# Nanobody mutations at the interface with a bacterial NucS domain protein

Target, a bacterial endonuclease NucS domain-containing protein: MNKLESKIRDYLSDNLELIEKGLMLIKKEFPLENSHGAGGSIDILAKDKLGHYVVIEIKRSDQVARAALHELTKYTALLRSTKGIRRENIRTILLSTTWHELRVPFQEYCRVCEVPSEGFLMAVSEA

Starting nanobody (VHH): EVQLVESGGGLVQAGGSLRLSCVASGIDVEDHMLAWYRQPPGNERDWVATIREDIKLYADSVKGRFTVSRDNAKNTLYLQMNSLEPEDTATYYCWDDDSAIWGQGTLVTVSS

Here is the predicted structure of the unmutated complex.
């Protein structure tokens, strides 16, 4: 993740109400360990007012759509397997500055995935 | 006292464009988290777009077509709506999250 994208993650983690009112931060860069090697970290892990775990991922500018969706799949699977969180208590939000190549793959992902997923267009202006 | 006043609504044909304005008083739009919502006839208010500092977020239904912006000198929030569809027909409201104040709304009707 480049420096700008890291700053956006940090800003959003401090300002979760921009994404959804009532979100409470659990941890930014939440580590997920895998006993078989391939771990990772969730950009932002939060909890909503109903107690659901909300996986928030920011699609990187150098990342193709398939790779971003694979990370979502991996992280939800690891939350279920290593932390014992039921799928009914997980949902995902994907934030991206571009959607033209992501829209169709994300729609298909949402049709087949086991957890609710939403995608938001994010724009960052110079200030 | 915080007031938000929307304008710019009207009747437009599908495929057309409109720009909505929300003039604020009692706050500085530069410093607040502001949003647009819309209420289609007979339905609940739906979130459309939010702006805070350098970040703008858009609902899936409007991404790529709508742009939220502001002019700090005029203390005004804008919603540029392009490629309008009949499903965009709604009363559009300006919302200031920090003060929990709604505007009075402006009606947008998109005919086919």
């Amino acid at each position: 993740m480049n420096k700008l994208e890291s700053k956006i993650r940090d800003y959003l983690s401090d300002n979760l109400e921009l994404i959804e009112k009532g979100l409470m931060l659990i941890k930014k860069e939440f580590p997920l360990e895998n006993s078989h090697g391939a771990g990772g970290s969730i950009d932002i892990l939060a909890k909503d007012k109903l107690g659901h775990y909300v996986v928030i991922e920011i699609k990187r500018s150098d990342q193709v759509a398939r790779a971003a969706l694979h990370e979502l799949t991996k992280y939800t699977a690891l939350l279920r397997s290593t932390k014992g969180i039921r799928r009914e208590n997980i949902r995902t939000i994907l934030l991206s500055t571009t959607w033209h190549e992501l829209r169709v793959p994300f729609q298909e992902y949402c049709r087949v995935c086991e957890v609710p997923s939403e995608g938001f267009l994010m724009a960052v202006s110079e200030a | 006292e915080v007031q938000l006043v929307e304008s710019g609504g009207g009747l437009v044909q599908a495929g057309g464009s409109l720009r909505l304005s929300c003039v604020a008083s009692g706050i500085d739009v530069e410093d607040h988290m502001l949003a647009w919502y819309r209420q289609p006839p007979g339905n609940e208010r739906d979130w459309v777009a939010t702006i805070r500092e350098d970040i703008k977020l858009y609902a899936d239904s409007v991404k790529g077509r709508f742009t939220v912006s502001r002019d700090n000198a005029k203390n005004t929030l804008y919603l540029q709506m392009n490629s309008l569809e009949p499903e965009d027909t709604a009363t559009y409201y300006c919302w200031d999250d920090d003060s929990a104040i709604w505007g009075q709304g402006t009606l947008v009707t998109v005919s086919s």

The site combines a helical face of the target, including Tyr11, Leu18 and Ile19, with a strand running from Glu118 to Ser125. The nanobody's CDR2 pairs with this strand through backbone hydrogen bonds while directing side chains toward the helical face. CDR1, CDR3 and the framework add contacts around it. Residues are numbered sequentially along each chain, without an antibody numbering scheme.

All structures here are computed, and every effect on binding is a prediction drawn from them rather than a measurement. Each mutant is compared with the parent sequence, meaning the best design at that point.

## CDR2 between strand and helix

Y58K is predicted to impair binding. Binder Tyr58 lies against target Leu121 and shares a backbone hydrogen bond with it. Lysine could in principle keep that bond, but the mutant has no reliably modelled binding mode. A flexible, charged chain is probably a poor substitute for a ring beside this leucine.

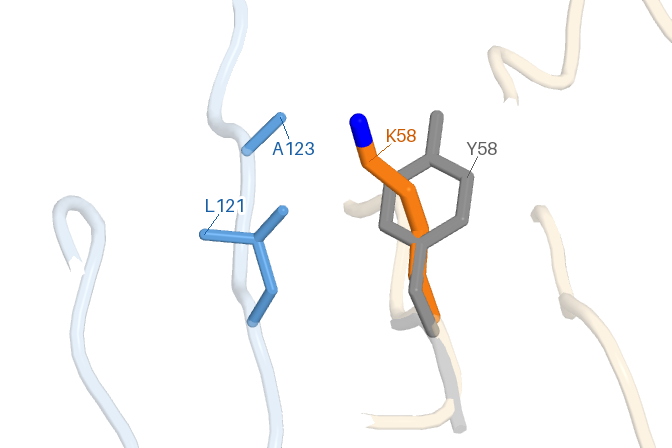
Y58K beside target Leu121 and Ala123, with the old side chain in gray, the new one in orange and target residues in blue, as in all close-ups. In every panel, a dashed line is a polar contact in that particular model; the text goes by what most predictions agree on, which may be fewer bonds.

R52L also gives lower predicted affinity. Binder Arg52 forms a hydrogen bond with target Asn15 and a salt bridge with target Glu17. A leucine side chain can make neither, which may be why the position of the mutant on the target becomes uncertain.

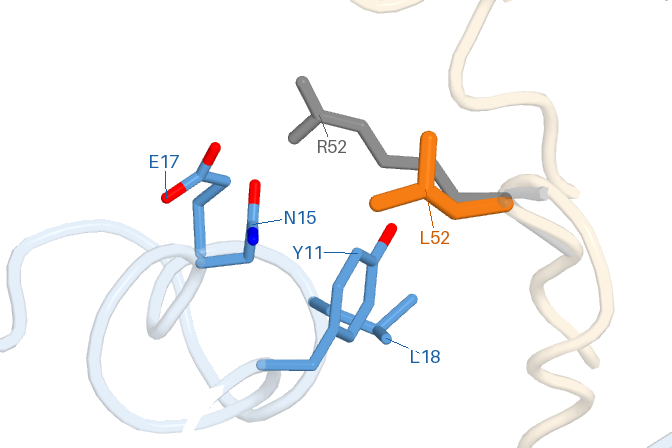
R52L, overlaid on the earlier design's pose, near target Tyr11, Asn15, Glu17 and Leu18.

D54W is predicted to improve binding greatly. Binder Asp54 contacts only target Ser125, to which it is hydrogen-bonded through the backbone. Tryptophan keeps that bond and reaches target Lys7, Ile8, Tyr11 and Val124, so the likely benefit is burial of nonpolar surface between helix and strand. Nearby, binder Arg52 trades its salt bridge to target Glu17 for a hydrogen bond to Tyr11, and binder Ile55 shifts from target Val124 toward Met122. D54W enters the parent sequence.

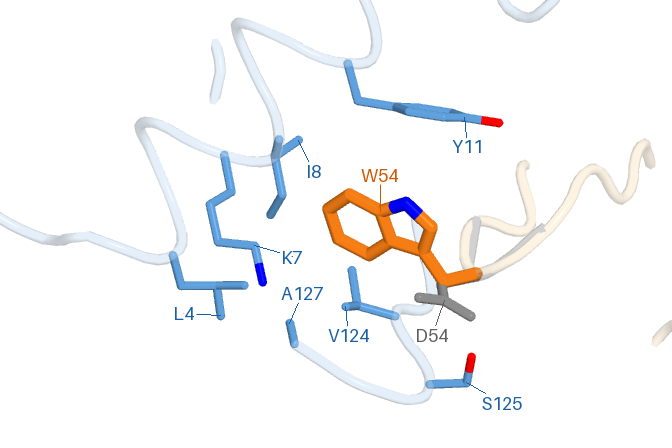
D54W among target Lys7, Ile8, Tyr11, Val124 and Ser125.

## The helical face around Tyr11 and Leu18

With R52E, predicted affinity is much lower. In the new parent sequence, Arg52 hydrogen-bonds to target Tyr11 and Asn15. Glutamate is shorter, cannot donate these bonds when charged and brings a negative charge near target Glu17. Any of these could explain why no dependable complex emerges.

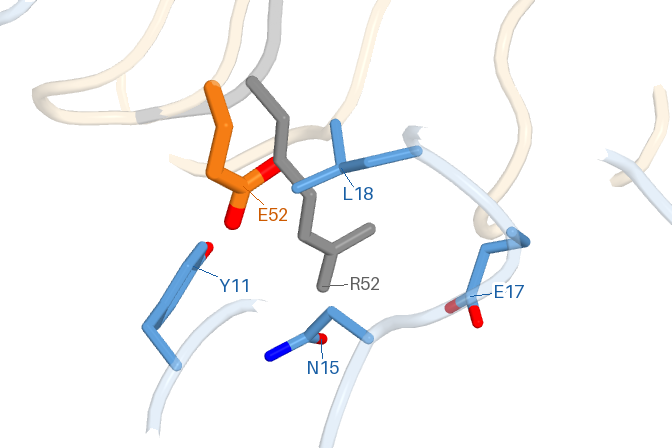
R52E near target Tyr11, Asn15, Glu17 and Leu18.

L57H is predicted to impair binding severely. Binder Leu57 nestles among target Leu18, Ile19 and Met122, a wholly nonpolar cluster. The mutant cannot be placed with confidence, plausibly because a flat imidazole fits poorly there and its nitrogens find no partners.

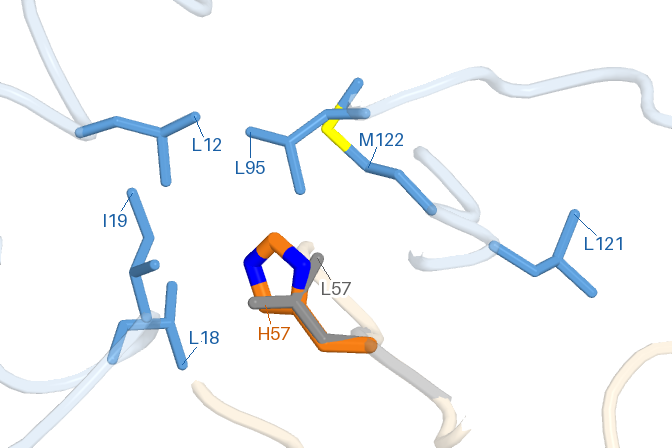
L57H, overlaid on the earlier design's pose, with target Leu18, Ile19 and Met122.

R52L, now made in the Trp54 background, lowers predicted affinity sharply. Leucine cannot replace the arginine's hydrogen bonds to target Tyr11 and Asn15, and the binding mode is again unresolved. The added tryptophan contacts do not appear to make the arginine dispensable.

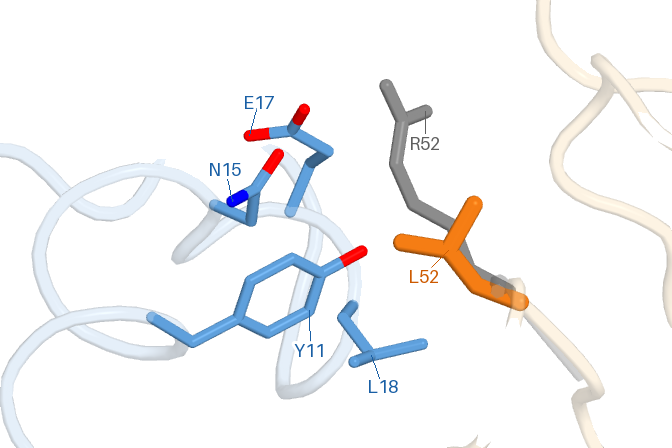
R52L in the Trp54 background, overlaid on the earlier design's pose, near target Tyr11, Asn15 and Glu17.

For R52G, predicted affinity is likewise far lower. Glycine removes the side chain that reaches target Tyr11 and Asn15, and the model settles on no reliable arrangement. Since acidic, nonpolar and minimal replacements all fare poorly, the long reach and hydrogen-bond donors of arginine seem to matter.

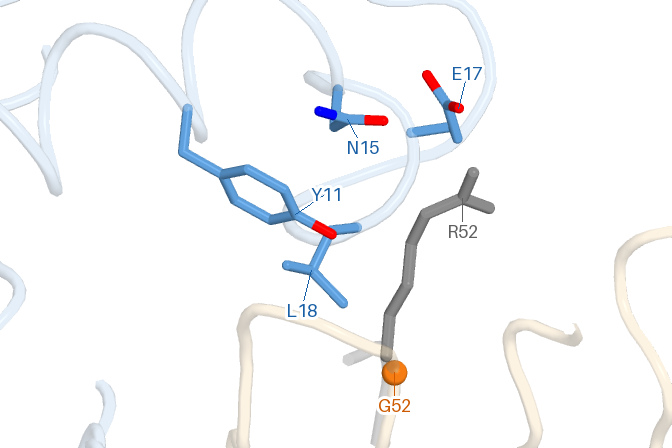
R52G, overlaid on the earlier design's pose, near target Tyr11, Asn15 and Glu17.

L57Y is predicted to impair binding strongly. Tyrosine offers ample nonpolar surface to target Leu18, Ile19 and Met122, but it is longer and more rigid than leucine and ends in a hydroxyl. The complex becomes uncertain, suggesting that this cluster cannot readily accommodate the ring.

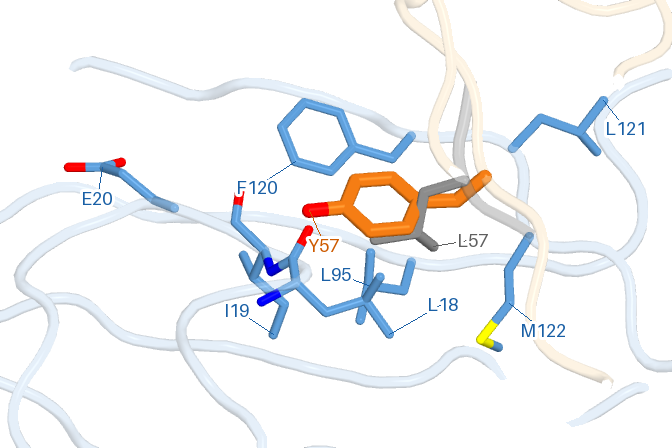
L57Y, overlaid on the earlier design's pose, with target Leu18, Ile19 and Met122.

I55Q brings a large drop in predicted affinity. Binder Ile55 sits against target Tyr11, Leu12, Leu18 and Met122, linking the helical face to the strand. No trustworthy pose is found with glutamine, whose amide would presumably give up water in this hydrophobic groove with little in return.

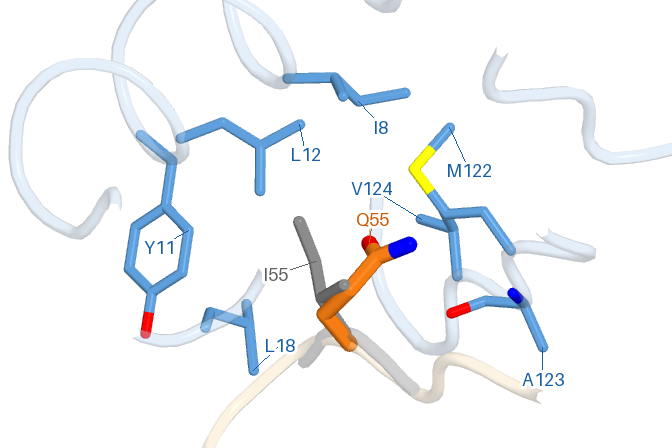
I55Q, overlaid on the earlier design's pose, among target Tyr11, Leu12, Leu18 and Met122.

## The CDR2 turn and the neighboring groove

E53V is predicted to impair binding substantially. Binder Glu53 rests against target Tyr11 and hydrogen-bonds to it, whereas valine only grazes that residue and target Ser125. Binder Arg52 also loses its bond to the tyrosine, although it regains the salt bridge with target Glu17. The loss of polar contacts around the tyrosine is a likely cause.

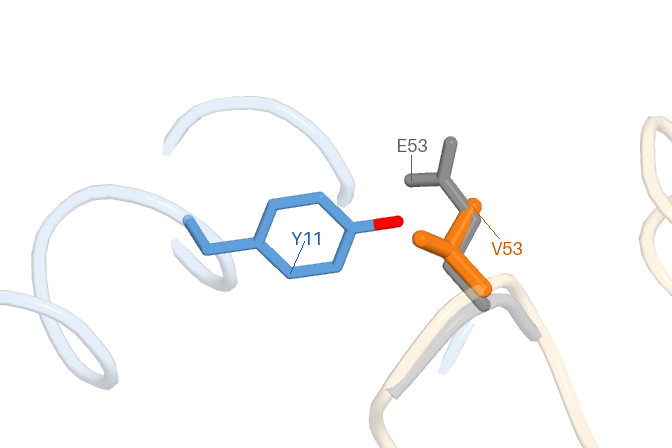
E53V beside target Tyr11.

Predicted affinity is also much lower with E53F. Phenylalanine maintains nonpolar contact with target Tyr11 but cannot replace the glutamate's hydrogen bond, and the return of the salt bridge between binder Arg52 and target Glu17 does not compensate. Together with the valine mutant, this suggests that covering the tyrosine is insufficient and that position 53 needs a polar partner for it.

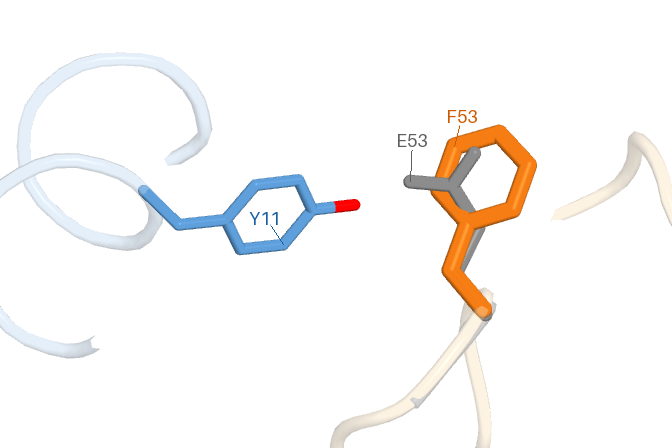
E53F beside target Tyr11.

L57N is predicted to impair binding markedly. Asparagine resembles leucine in size and branching, yet presents an amide to target Leu18, Ile19 and Met122, and the mutant lacks a well-defined placement. The similarity in shape points to polarity as the problem.

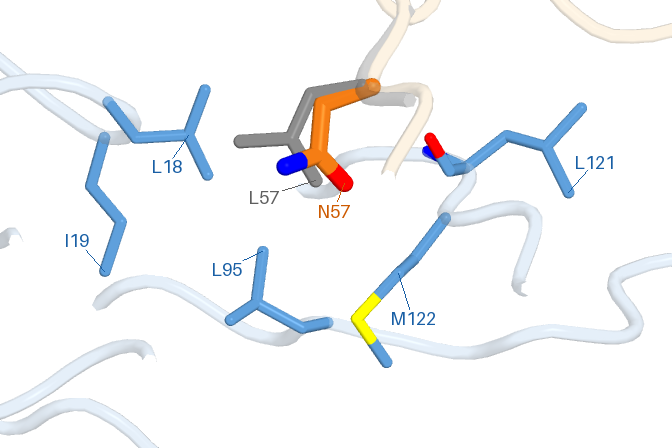
L57N, overlaid on the earlier design's pose, with target Leu18, Ile19 and Met122.

With L57G, predicted affinity falls steeply. Glycine leaves nothing to fill the space among target Leu18, Ile19 and Met122 and may loosen the binder strand. The modelled complex is again unreliable. Across these replacements, position 57 appears to need both the volume and the aliphatic character of leucine.

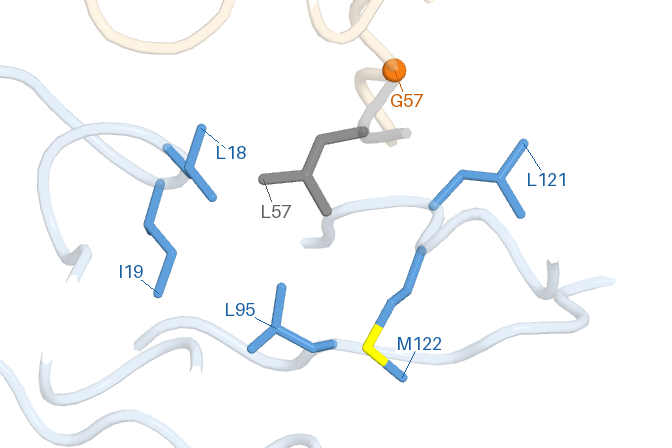
L57G with target Leu18, Ile19 and Met122.

W54S lowers predicted affinity. Serine retains the backbone hydrogen bond with target Ser125 but gives up the tryptophan's contacts with target Lys7, Ile8, Tyr11 and Val124. Binder Arg52 turns from target Tyr11 back to Glu17, and binder Ile55 returns to target Val124, much as in the starting design. This supports the inference that D54W helps through the indole's contacts, beyond any effect of removing a charge.

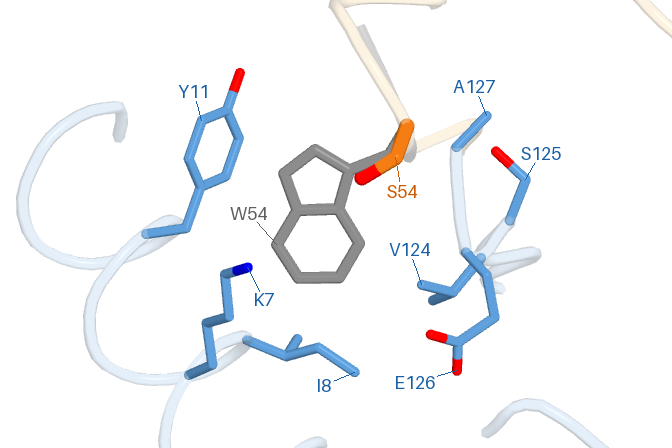
W54S among target Lys7, Ile8, Tyr11, Val124 and Ser125.

I55R is predicted to impair binding heavily. It replaces the compact side chain between target Tyr11, Leu12, Leu18 and Met122 with a long, charged one, and no convincing complex results. As with glutamine, the groove appears to disfavor a polar group.

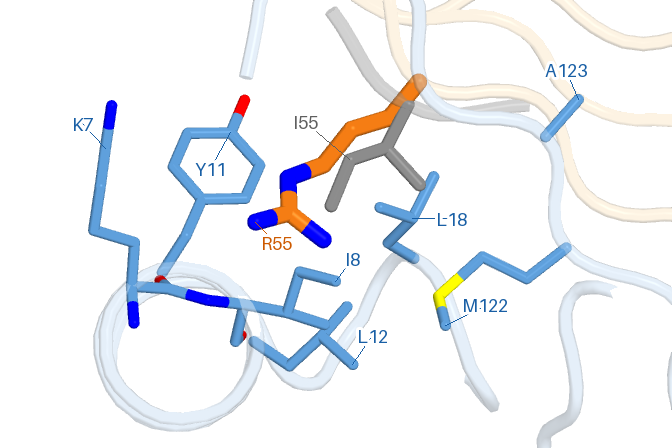
I55R, overlaid on the earlier design's pose, among target Tyr11, Leu12, Leu18 and Met122.

## The strand pairing and CDR1

Y58H is predicted to improve binding. Histidine preserves the backbone pairing with target Leu121 and adds a side-chain hydrogen bond to that residue's backbone. Binder Asp60 now meets target Glu118 and Gly119, and binder Lys63 also reaches the glycine. Elsewhere, binder Arg52 loses its bond to target Tyr11, and binder Ile55 eases away from target Leu18 and Met122. Unlike lysine, histidine holds its polar group on a compact ring, which may help seat this end of the strand. Y58H joins D54W in the parent sequence.

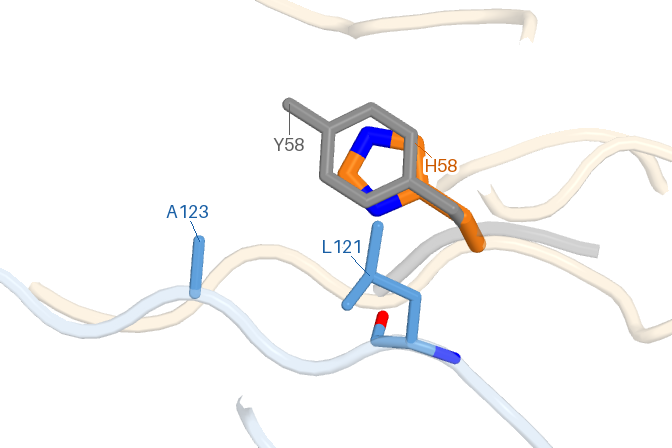
Y58H beside target Leu121 and Ala123.

K56I gives lower predicted affinity. Like lysine, isoleucine touches target Ala123 and keeps the backbone hydrogen bond with it, and it also reaches target Ser125. Binder Ile55 exchanges target Leu12 for Ile8 and Leu18, and binder His58 settles against target Leu121, while binder Asp60 leaves target Glu118 and Gly119. The contacts offer no clear explanation, although a bulky branched side chain may shift the paired strands unfavorably.

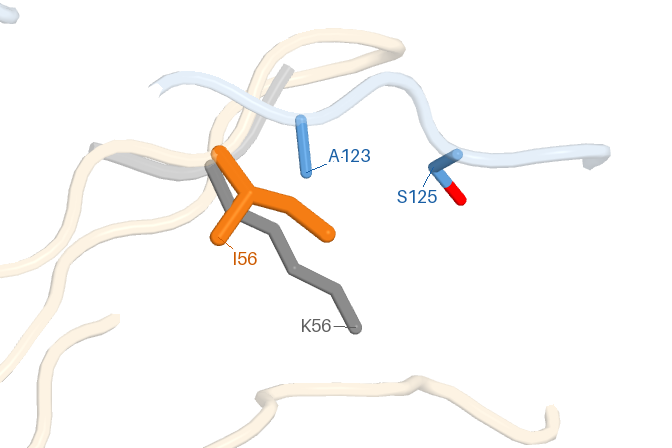
K56I beside target Ala123 and Ser125.

M33F leaves predicted affinity essentially unchanged. At this CDR1 position, phenylalanine covers target Glu17 and Leu18 just as methionine does. Binder His58 gains contact with target Leu121, while binder Thr50 loses contact with target Leu18. The position seems to accept either nonpolar side chain, and the parent sequence keeps methionine.

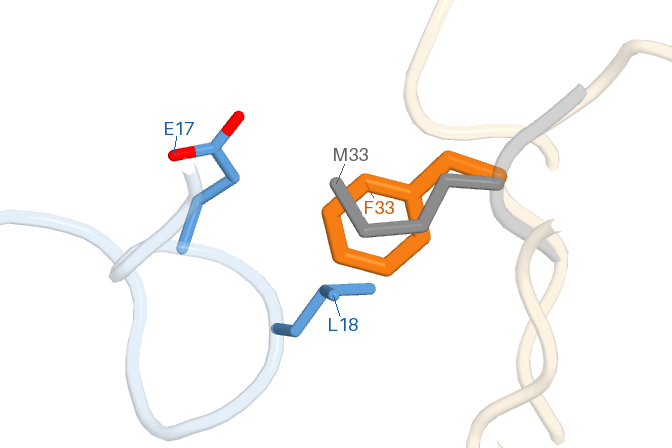
M33F beside target Glu17 and Leu18.

With K56A, predicted affinity is higher. Alanine gives up the lysine's side-chain contact with target Ala123 but keeps the backbone hydrogen bond. Binder Ile55 gains contact with target Ile8 and Leu18, and binder Arg52 restores its salt bridge with target Glu17, though it leaves target Leu18 and binder Asp60 leaves target Glu118. Taken with K56I, this suggests that position 56 contributes mainly through its backbone and that a small side chain lets its neighbors settle better. K56A is carried forward.

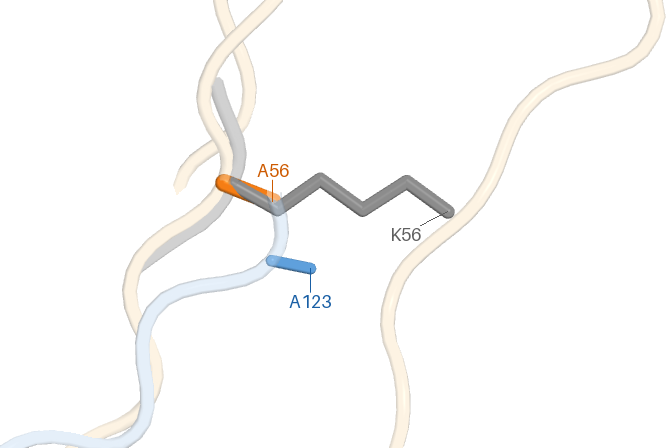
K56A beside target Ala123.

## The assembled interface

The best design overall is D54W+K56A+Y58H. Its predicted affinity is much higher than that of the starting nanobody, and its interface is modelled with confidence.

Final nanobody: EVQLVESGGGLVQAGGSLRLSCVASGIDVEDHMLAWYRQPPGNERDWVATIREWIALHADSVKGRFTVSRDNAKNTLYLQMNSLEPEDTATYYCWDDDSAIWGQGTLVTVSS

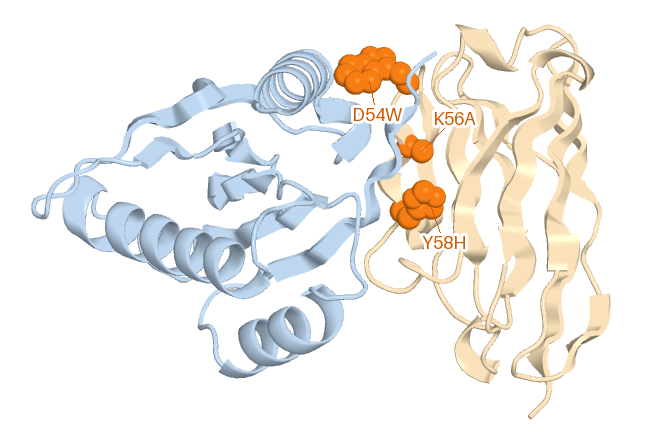
The whole final complex, with the target in pale blue, the binder in pale orange and the side chains that differ from the start as orange spheres.

The predictions favor a CDR2 that pairs with the target strand, with binder positions 54, 56 and 58 bonding through their backbones to target Ser125, Ala123 and Leu121. Each prefers a different side chain. Position 54 favors a large aromatic residue that reaches the target helix, as tryptophan does, over aspartate or serine. Position 56 favors small alanine over lysine or isoleucine. Position 58 favors histidine, a compact ring able to hydrogen-bond to the target backbone, while lysine is disfavored.

Between them, binder Ile55 and Leu57 fill the hydrophobic surface formed by target Ile8, Tyr11, Leu12, Leu18, Ile19 and Met122. The predictions favor keeping both aliphatic, avoiding polar or charged groups at either position and rings or glycine at position 57. At the polar rim, they favor binder Arg52 facing target Asn15 and Glu17, and binder Glu53 hydrogen-bonded to target Tyr11. Nonpolar replacements at either position, and glutamate or glycine at position 52, are predicted to impair binding.

At the periphery, binder position 33 tolerates methionine or phenylalanine. Binder Trp47 against target Phe120, the framework contacts of Asp60 and Lys63, and the salt bridge from binder Asp97 to target Lys21 also appear in the final model, but these positions are not mutated here and their contributions remain untested.